Q: The target is a DUF4333 domain-containing protein from a marine metagenome.

Target sequence: MTAEARSPLRALAALALLVGAACGSAEPELLDGAALEHSIPVALLPAAPHLVEQVSCPAMAAATLATVSCSVTISGYSMSVAVTGPGPFGGVRVASPATVVWASDVAEQAAARLDADLGVSNRMTCRPEARIARAGQVFDCTVFGPDGRAHRLLATLVGTTGLFRLDAPSG

Starting minibinder: QLEFYLFGFKITEPDDDDDYVRVTIFIYVIRDPKDPGKVSLRAFLIIHSDKDEIPPELLEEAYELFEERVEKVRKYV

Folding the sequences together gives this model.
């Protein structure tokens, strides 16, 4: 149980068996604008929330089912995320029109495509470290084949889900 | 398209108001685009403390809250 703080947790019967008669008190904290500005980066980029350059939320209304729009900036591009709440069970729902894409995931997937196409093992690194998924946004990648030579490729995002195509750099 | 729920709690020791942790619960809702009725949840918990060691009873209560909120969201979605 103690190792589960940052891992996804499926409903495990063993955790339910550890519920003791605790004497502590748990108070819900209202998720105001400042709390959202701290929590949204963690939700979008749990391994490196500092890569979110800015989150700007308006003041939250106290009314049930209020929806506000927060601005989120990563690597120089911004998107609006919708925050609705508080809900019937006390939390807020956050909906983003696009996913956030890790350069490491792009590199891994792109290398796997090249390995399959070329029949050899490739290593790849890409930058910047993260981007909001948006058609036309580009990761600049370096490919190292078995001979150790470096080659440049671009991974161009084609929508809001993280799908990309590989392009040769022009020039 | 990313959808998630956020919950925040402050959990305080009954005998010491200065002994507390803050808990943030993140629950991602993953909908299969090919089958919108197929929903899975991925969740994680962050426990924030000013102290080097967190009392075990506060950890236990945080995990209980986490499981409770995941189950509530599962039933809702």
């Amino acid at each position: 149980m103690t190792a589960e703080a940052r891992s996804p947790l499926r409903a495990l019967a063993a955790l339910a068996l550890l519920v003791g008669a605790a004497c502590g008190s748990a108070e819900p904290e209202l998720l105001d604008g400042a709390a959202l500005e701290h929590s949204i980066p963690v939700a979008l980029l749990p391994a490196a929330p500092h890569l979110v350059e800015q989150v700007s939320c308006p003041a939250m209304a106290a009314a049930t089912l209020a929806t506000v729009s927060c601005s989120v900036t990563i690597s120089g591009y911004s998107m609006s995320v919708a925050v609705t709440g508080p809900g019937p069970f006390g939390g807020v729902r956050v909906a983003s029109p696009a996913t956030v894409v890790w350069a490491s995931d792009v590199a891994e997937q792109a290398a796997a495509r090249l390995d399959a196409d070329l029949g050899v093992s490739n290593r790849m690194t890409c930058r910047p470290e993260a981007r909001i998924a948006r058609a036309g946004q580009v990761f600049d990648c370096t490919v190292f084949g078995p001979d150790g030579r470096a080659h440049r490729l671009l991974a161009t995002l084609v929508g809001t889900t993280g799908l990309f195509r590989l392009d040769a750099p022009s020039g | 398209q990313l959808e998630f729920y956020l919950f925040g709690f402050k959990i305080t020791e009954p005998d010491d108001d200065d002994d507390y942790v803050r808990v943030t619960i993140f629950i991602y809702v993953i909908r299969d685009p090919k089958d919108p009725g197929k929903v899975s949840l991925r969740a994680f918990l962050i426990i924030h403390s000013d102290k080097d060691e967190i009392p075990p009873e506060l950890l236990e209560e945080a995990y209980e809250l986490f499981e409770e909120r995941v189950e509530k969201v599962r039933k809702y979605v």

All structures and outcomes here are computed predictions, not laboratory measurements.

If you tried Leu6Phe + Pro14Val + Arg22Lys in the binder, what would you anticipate for binding?

A: A large predicted decline. Originally, binder Leu6 rests against target Leu31 and Val92, Pro14 meets target Cys23 and Gly24, and Arg22 forms a salt bridge with target Glu29. The variant cannot be placed reliably, so the cause is unclear.

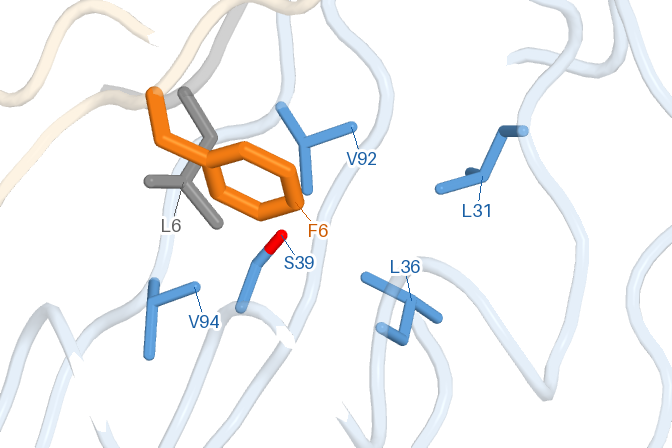
Leu6Phe near target Leu31, Val92 and Val94, with the old side chain gray, the new one orange and target residues blue. Dashes in these pictures mark polar contacts in a single prediction; the discussion ignores those that don't recur across predictions.

Q: How does Ile11Thr + Ala43Glu look for binding?

A: Poor; predicted binding deteriorates sharply, with no dependable pose. Threonine may weaken Ile11's nonpolar contact with target Ala26. Binder Ala43, in the third strand, has no steady target contact, so glutamate there might disturb the binder itself.

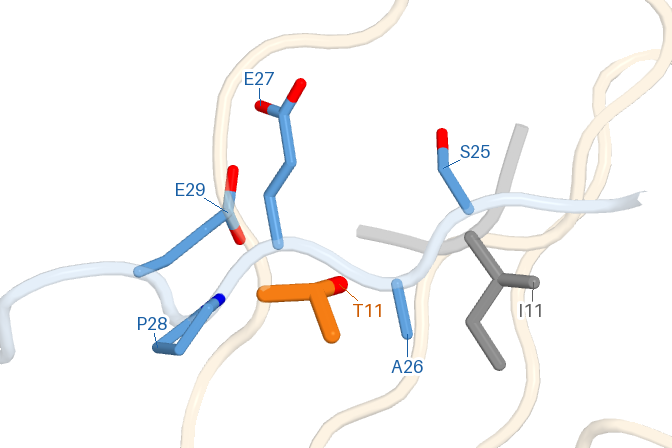
Ile11Thr laid onto the earlier pose, beside target Ala26 and Pro28.

Q: Can you summarise the binding consequence of Phe4Ala + Tyr5Gln?

A: Reduced binding is predicted. In the binder's first strand, position 4 keeps its backbone hydrogen bond to target Val94 but stops packing against target Ala43 and Val94. Position 5 keeps target Arg93 but loses Phe89. Backbone pairing apparently cannot replace the rings.

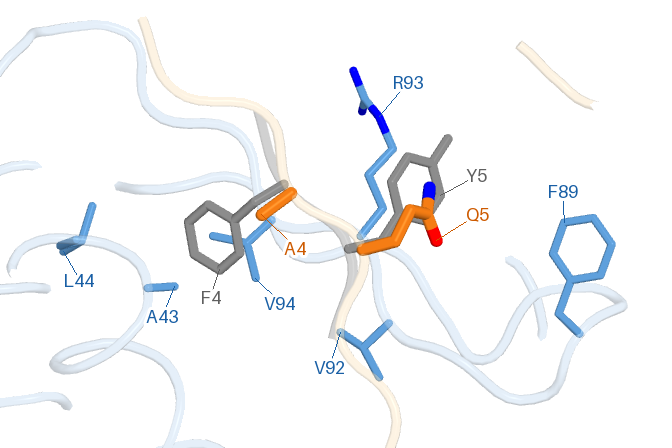
Phe4Ala + Tyr5Gln near target Ala43, Phe89, Arg93 and Val94.

Q: Does Phe4Trp + Phe26Leu + Glu61Lys hurt binding?

A: Yes, it is predicted to hurt badly. Trp4 adds target Leu44, but second-strand Leu26 loses target Ser39, and helix position 61 trades target Gly24 for Ala26. These modest changes do not explain so large a drop.

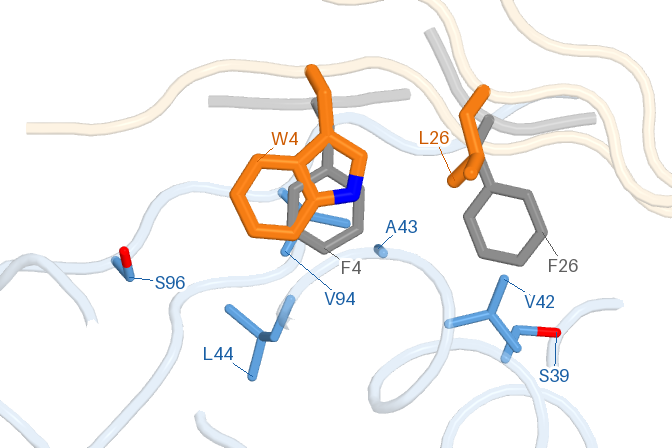
Phe4Trp + Phe26Leu near target Ser39, Ala43, Leu44 and Val94.

Q: How would you rate Glu3Asp + Arg22Trp?

A: Harmful to predicted binding, most likely. The shorter Asp3 keeps the salt bridge to target Arg93 but no longer lies against it. Trp22 exchanges the bridge to target Glu29 for contact with His38. The pose shifts, and binder Lys10 loses its backbone bond to target Glu27.

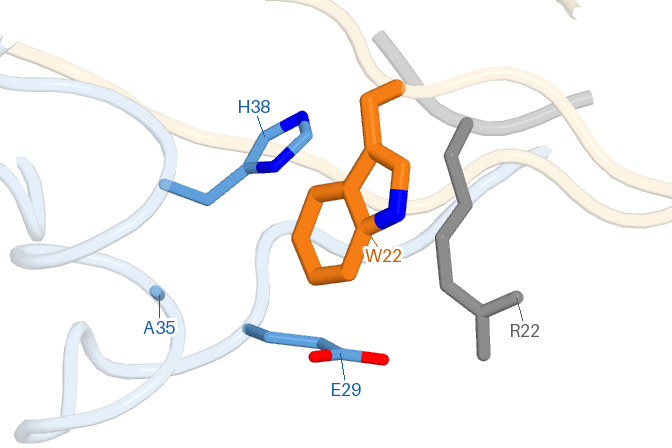
Arg22Trp near target Glu29, Ala35 and His38.

Q: Does Leu2Gln + Arg69Lys improve binding, or is it a liability?

A: Neither; it is predicted to be about neutral. In a shifted pose, position 2 trades target Leu44 for Thr99, keeping its backbone bond to Ser96. Helix residue Lys69 hydrogen-bonds to the backbone of target Phe89, which arginine only grazes. The starting binder remains the best design so far.

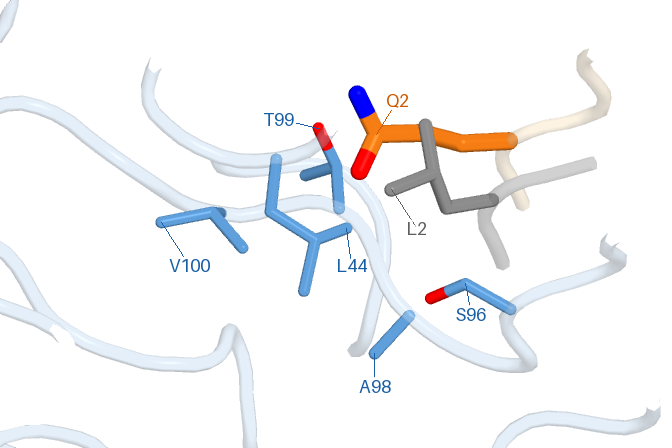
Leu2Gln near target Leu44, Ser96 and Thr99.

Q: What would you anticipate from Gln1Leu + Tyr5Thr + Lys10Arg?

A: A steep decline in modelled binding. The original residues touch target Pro97, the Phe89 and Arg93 pair, and Glu27 and Glu29, respectively. No trustworthy complex emerges to show which change matters.

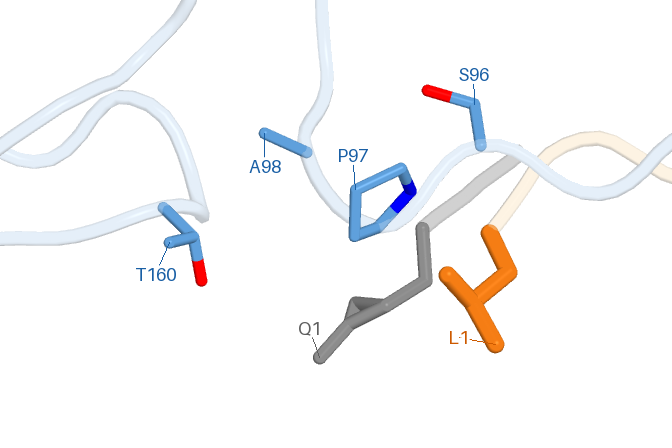
Gln1Leu near target Ser96, Pro97 and Ala98.

Q: How does Glu3Tyr + Phe4Tyr + Arg69Tyr look?

A: Poor; computed binding deteriorates. Tyr3 lies against target Arg93 and Ala95 but cannot form glutamate's salt bridge. Tyr4 keeps phenylalanine's contacts, and Tyr69 meets target Phe89 as binder Val73 leaves it. The lost charge pair, or a hydroxyl in position 4's nonpolar surroundings, may outweigh the added packing.

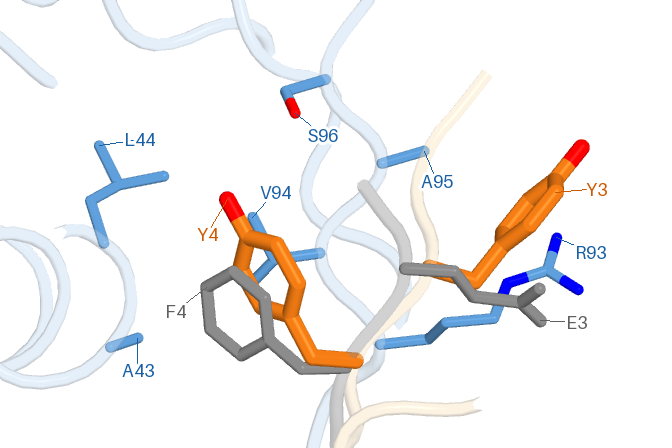
Glu3Tyr + Phe4Tyr near target Ala43, Arg93, Val94 and Ala95.

Q: What is the binding consequence of Gln1Arg + Phe7Pro?

A: Greatly reduced predicted binding, without a credible pose. Beforehand, Gln1 touches target Pro97, and Phe7 covers target Phe89, Gly90 and Gly91. Proline lacks a backbone NH and could distort the pairing strand, though its effect is not isolated.

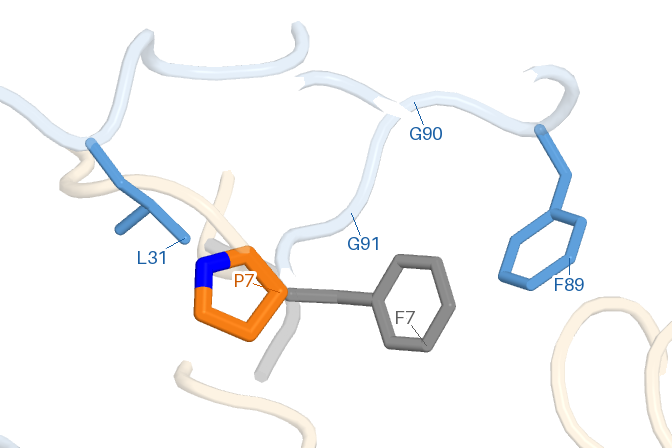
Phe7Pro laid onto the earlier pose, beside target Phe89, Gly90 and Gly91.

Q: Does Leu2Gln + Thr24Phe hurt binding?

A: No, it is predicted to help. Gln2 gives up target Leu44 but stays paired with Ser96. On the second strand, Thr24 only brushes target Ser39, whereas Phe24 reaches target Leu31. Since Leu2Gln also appears in a neutral variant, the larger hydrophobic ring is the likelier contributor. Both mutations carry forward into the best design so far.

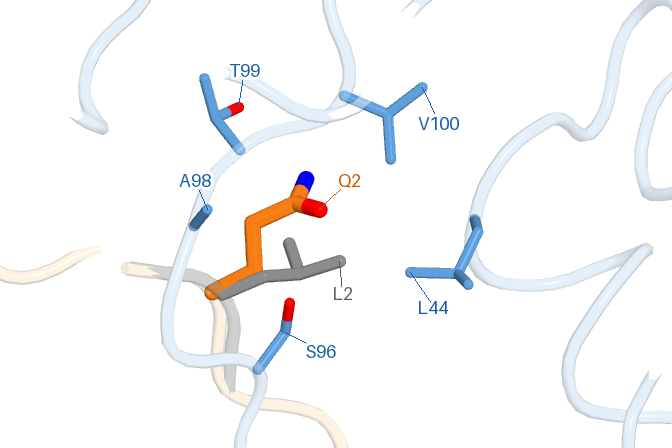
Leu2Gln beside target Leu44, Ser96 and Val100.

Q: How would you rate Tyr5Glu + Arg22Met on that background?

A: Very harmful, the prediction suggests. Glu5 still touches target Arg93, but neighbouring binder Glu3 stops packing there. Uncharged Met22 contacts target Glu29 without arginine's salt bridge, plausibly part of the cost.

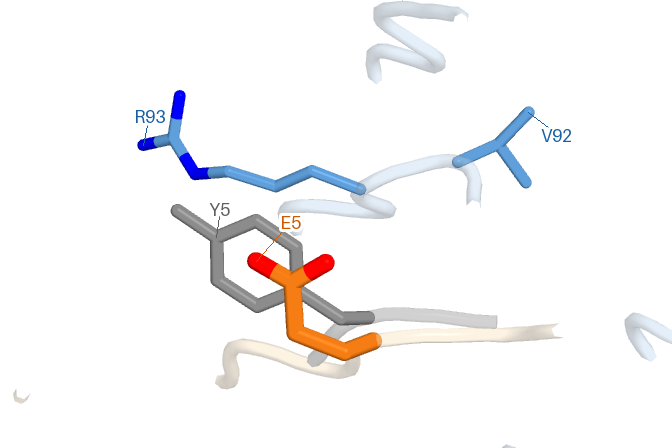
Tyr5Glu near target Val92 and Arg93.

Q: Is Phe7Ala + Ile47Val + Asp50Glu an improvement or a liability?

A: Neither; expected binding is about the same, and the variant is not kept. Ala7 loses target Phe89 and only skims Gly90 and Gly91. The pose shifts, letting binder Tyr5, Arg69 and Val73 engage target Phe89, perhaps in compensation. Binder positions 47 and 50 have no steady target contact either way.

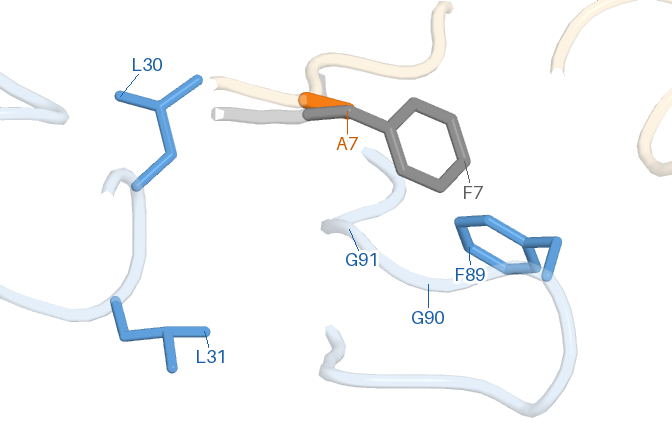
Phe7Ala near target Phe89, Gly90 and Gly91.

Q: If you tried Leu6Ile + Arg69Lys + Lys72His, what would you anticipate?

A: An improvement in predicted binding. Leu6 nestles against target Val92 and Val94; Ile6 meets target Leu31, Ser39 and Val94 while keeping the backbone bond to Val92. Isoleucine's branched shape generally suits strands and may fit better here. Lys69 again bonds to target Phe89's backbone, and His72 maintains lysine's contact with that residue. All three carry forward, with the credit unresolved.

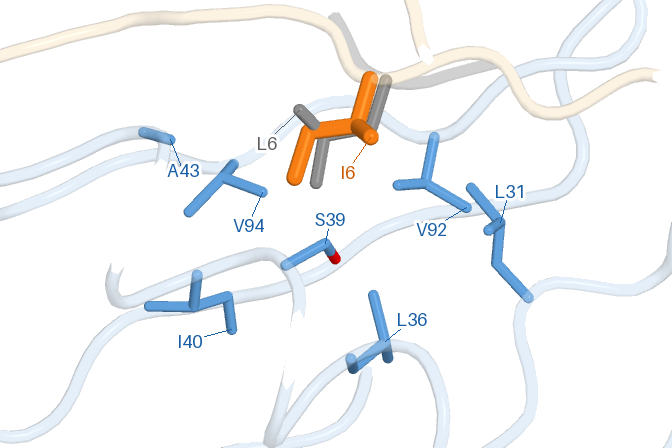
Leu6Ile near target Leu31, Ser39, Val92 and Val94.

Q: How does Ile6Val + Phe9Leu + Lys10Leu look?

A: Poor; modelled binding weakens. The smaller Val6 retains target Leu31 but loses Ser39 and Val94. Leu9 still touches target Pro28, and Leu10 keeps target Glu27 and Glu29, so underfilling at position 6 is a reasonable guess.

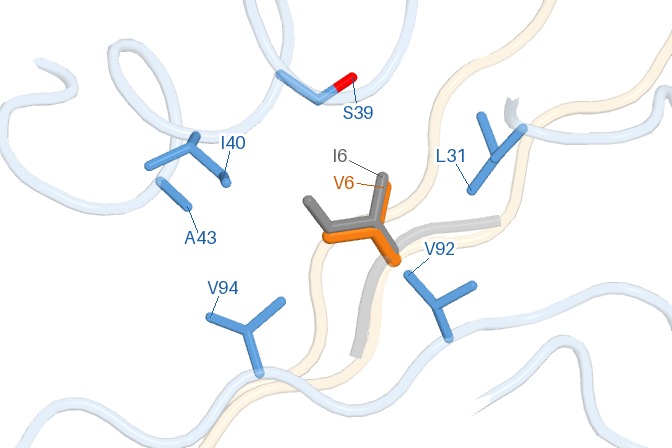
Ile6Val near target Leu31, Ser39 and Val94.

Q: Can you summarise the effect of Tyr5Gly + Gly8Ala + Phe9Leu?

A: Sharply reduced binding is expected, with no reliable placement. These positions previously meet target Arg93, Glu29 and Pro28, respectively. Glycine at position 5 removes a ring and may loosen the strand, but no contacts confirm this.

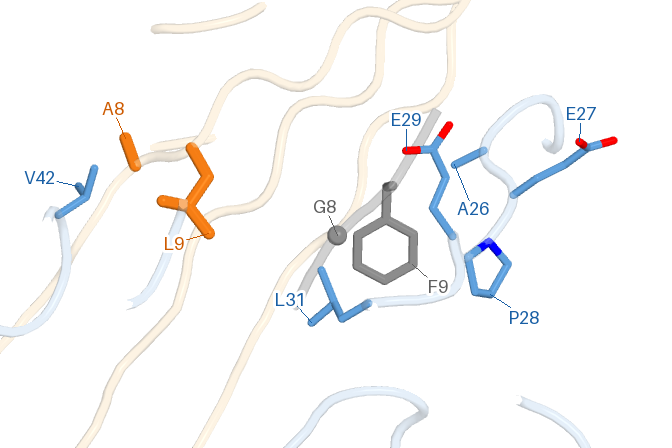
Gly8Ala + Phe9Leu laid onto the earlier pose, beside target Pro28, Glu29 and Leu31.

Q: Does Gln1Gly + Gly8Tyr + Tyr76Glu hurt binding?

A: No, it helps in the prediction. Tyr8 keeps glycine's backbone bond to target Glu29 and adds packing against target Glu29, Leu31 and Ala35, plausibly filling unused space. Gly1 largely releases target Pro97, while binder Gln2 gains hydrogen bonds to target Ser96 and Val100. Glu76 touches target Phe89 as tyrosine does. No mutation is isolated, and all three carry forward.

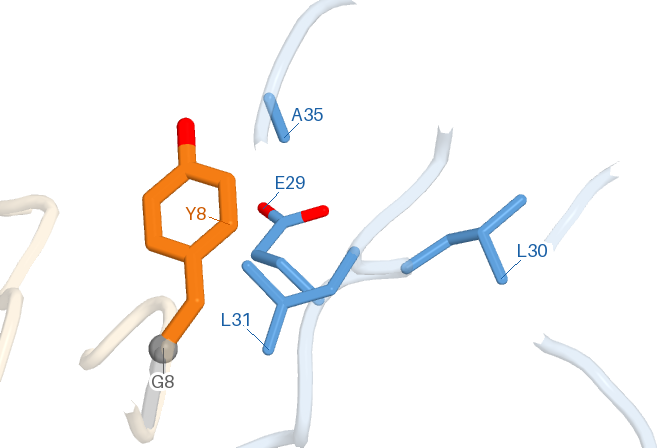
Gly8Tyr near target Glu29, Leu31 and Ala35.

Q: How would you rate Tyr5Phe + Lys10His + His72Gln?

A: Most likely harmful to computed binding. Phe5 and Gln72 preserve the contacts with target Arg93 and Phe89, respectively. His10 adds a hydrogen bond to target Glu29, but binder Arg22 loses its salt bridge there, possibly a poor exchange.

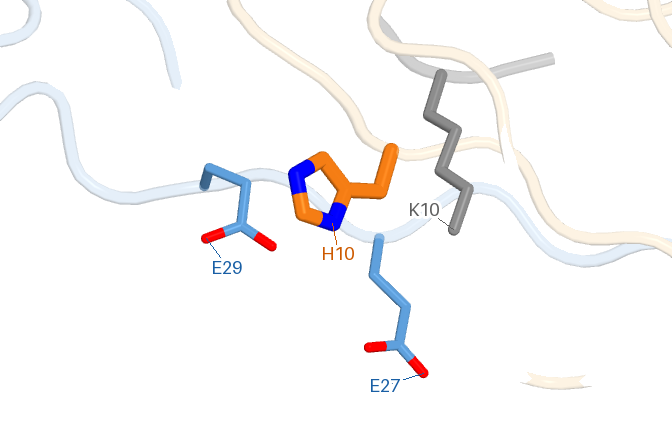
Lys10His near target Glu27 and Glu29.

Q: Which design is best overall?

A: The one carrying Gln1Gly + Leu2Gln + Leu6Ile + Gly8Tyr + Thr24Phe + Arg69Lys + Lys72His + Tyr76Glu. Its interface is confidently modelled, and its predicted binding is far better than the starting binder's.

Final sequence: GQEFYIFYFKITEPDDDDDYVRVFIFIYVIRDPKDPGKVSLRAFLIIHSDKDEIPPELLEEAYELFEEKVEHVRKEV

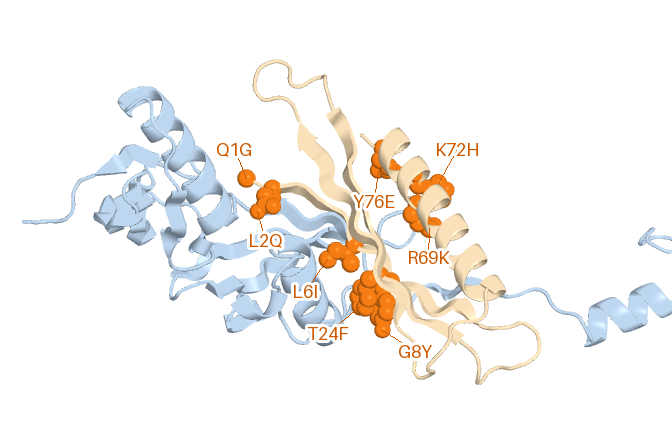
The final complex, with the target pale blue, the binder pale orange and side chains that differ from the start as orange spheres.

Q: What does this target want from a binder?

A: The predictions favor a long first strand whose backbone pairs with target Ser96, Val94 and Val92, then Glu29, Glu27 and Ser25. They favor substantial hydrophobic or aromatic side chains along it: Phe4 against target Ala43, Leu44 and Val94, Ile6 against target Leu31, Ile40 and Val94, and Tyr8 against target Leu31 and Ala35.

Binder aromatics at 24, 26, 28 and 44 cover the target helix from His38 to Ala43. An acidic residue at 3 and arginine at 22 complement target Arg93 and Glu29, while binder Phe7, Lys69, His72 and Glu76 surround target Phe89.

The predictions argue against shrinking binder positions 4 to 6, breaking either salt bridge, or introducing proline or glycine within the first strand. Bulk alone is not enough, since variants with Trp4, Phe6 or Trp22 also fare worse. Because every variant combines mutations, these single-position preferences remain inferences.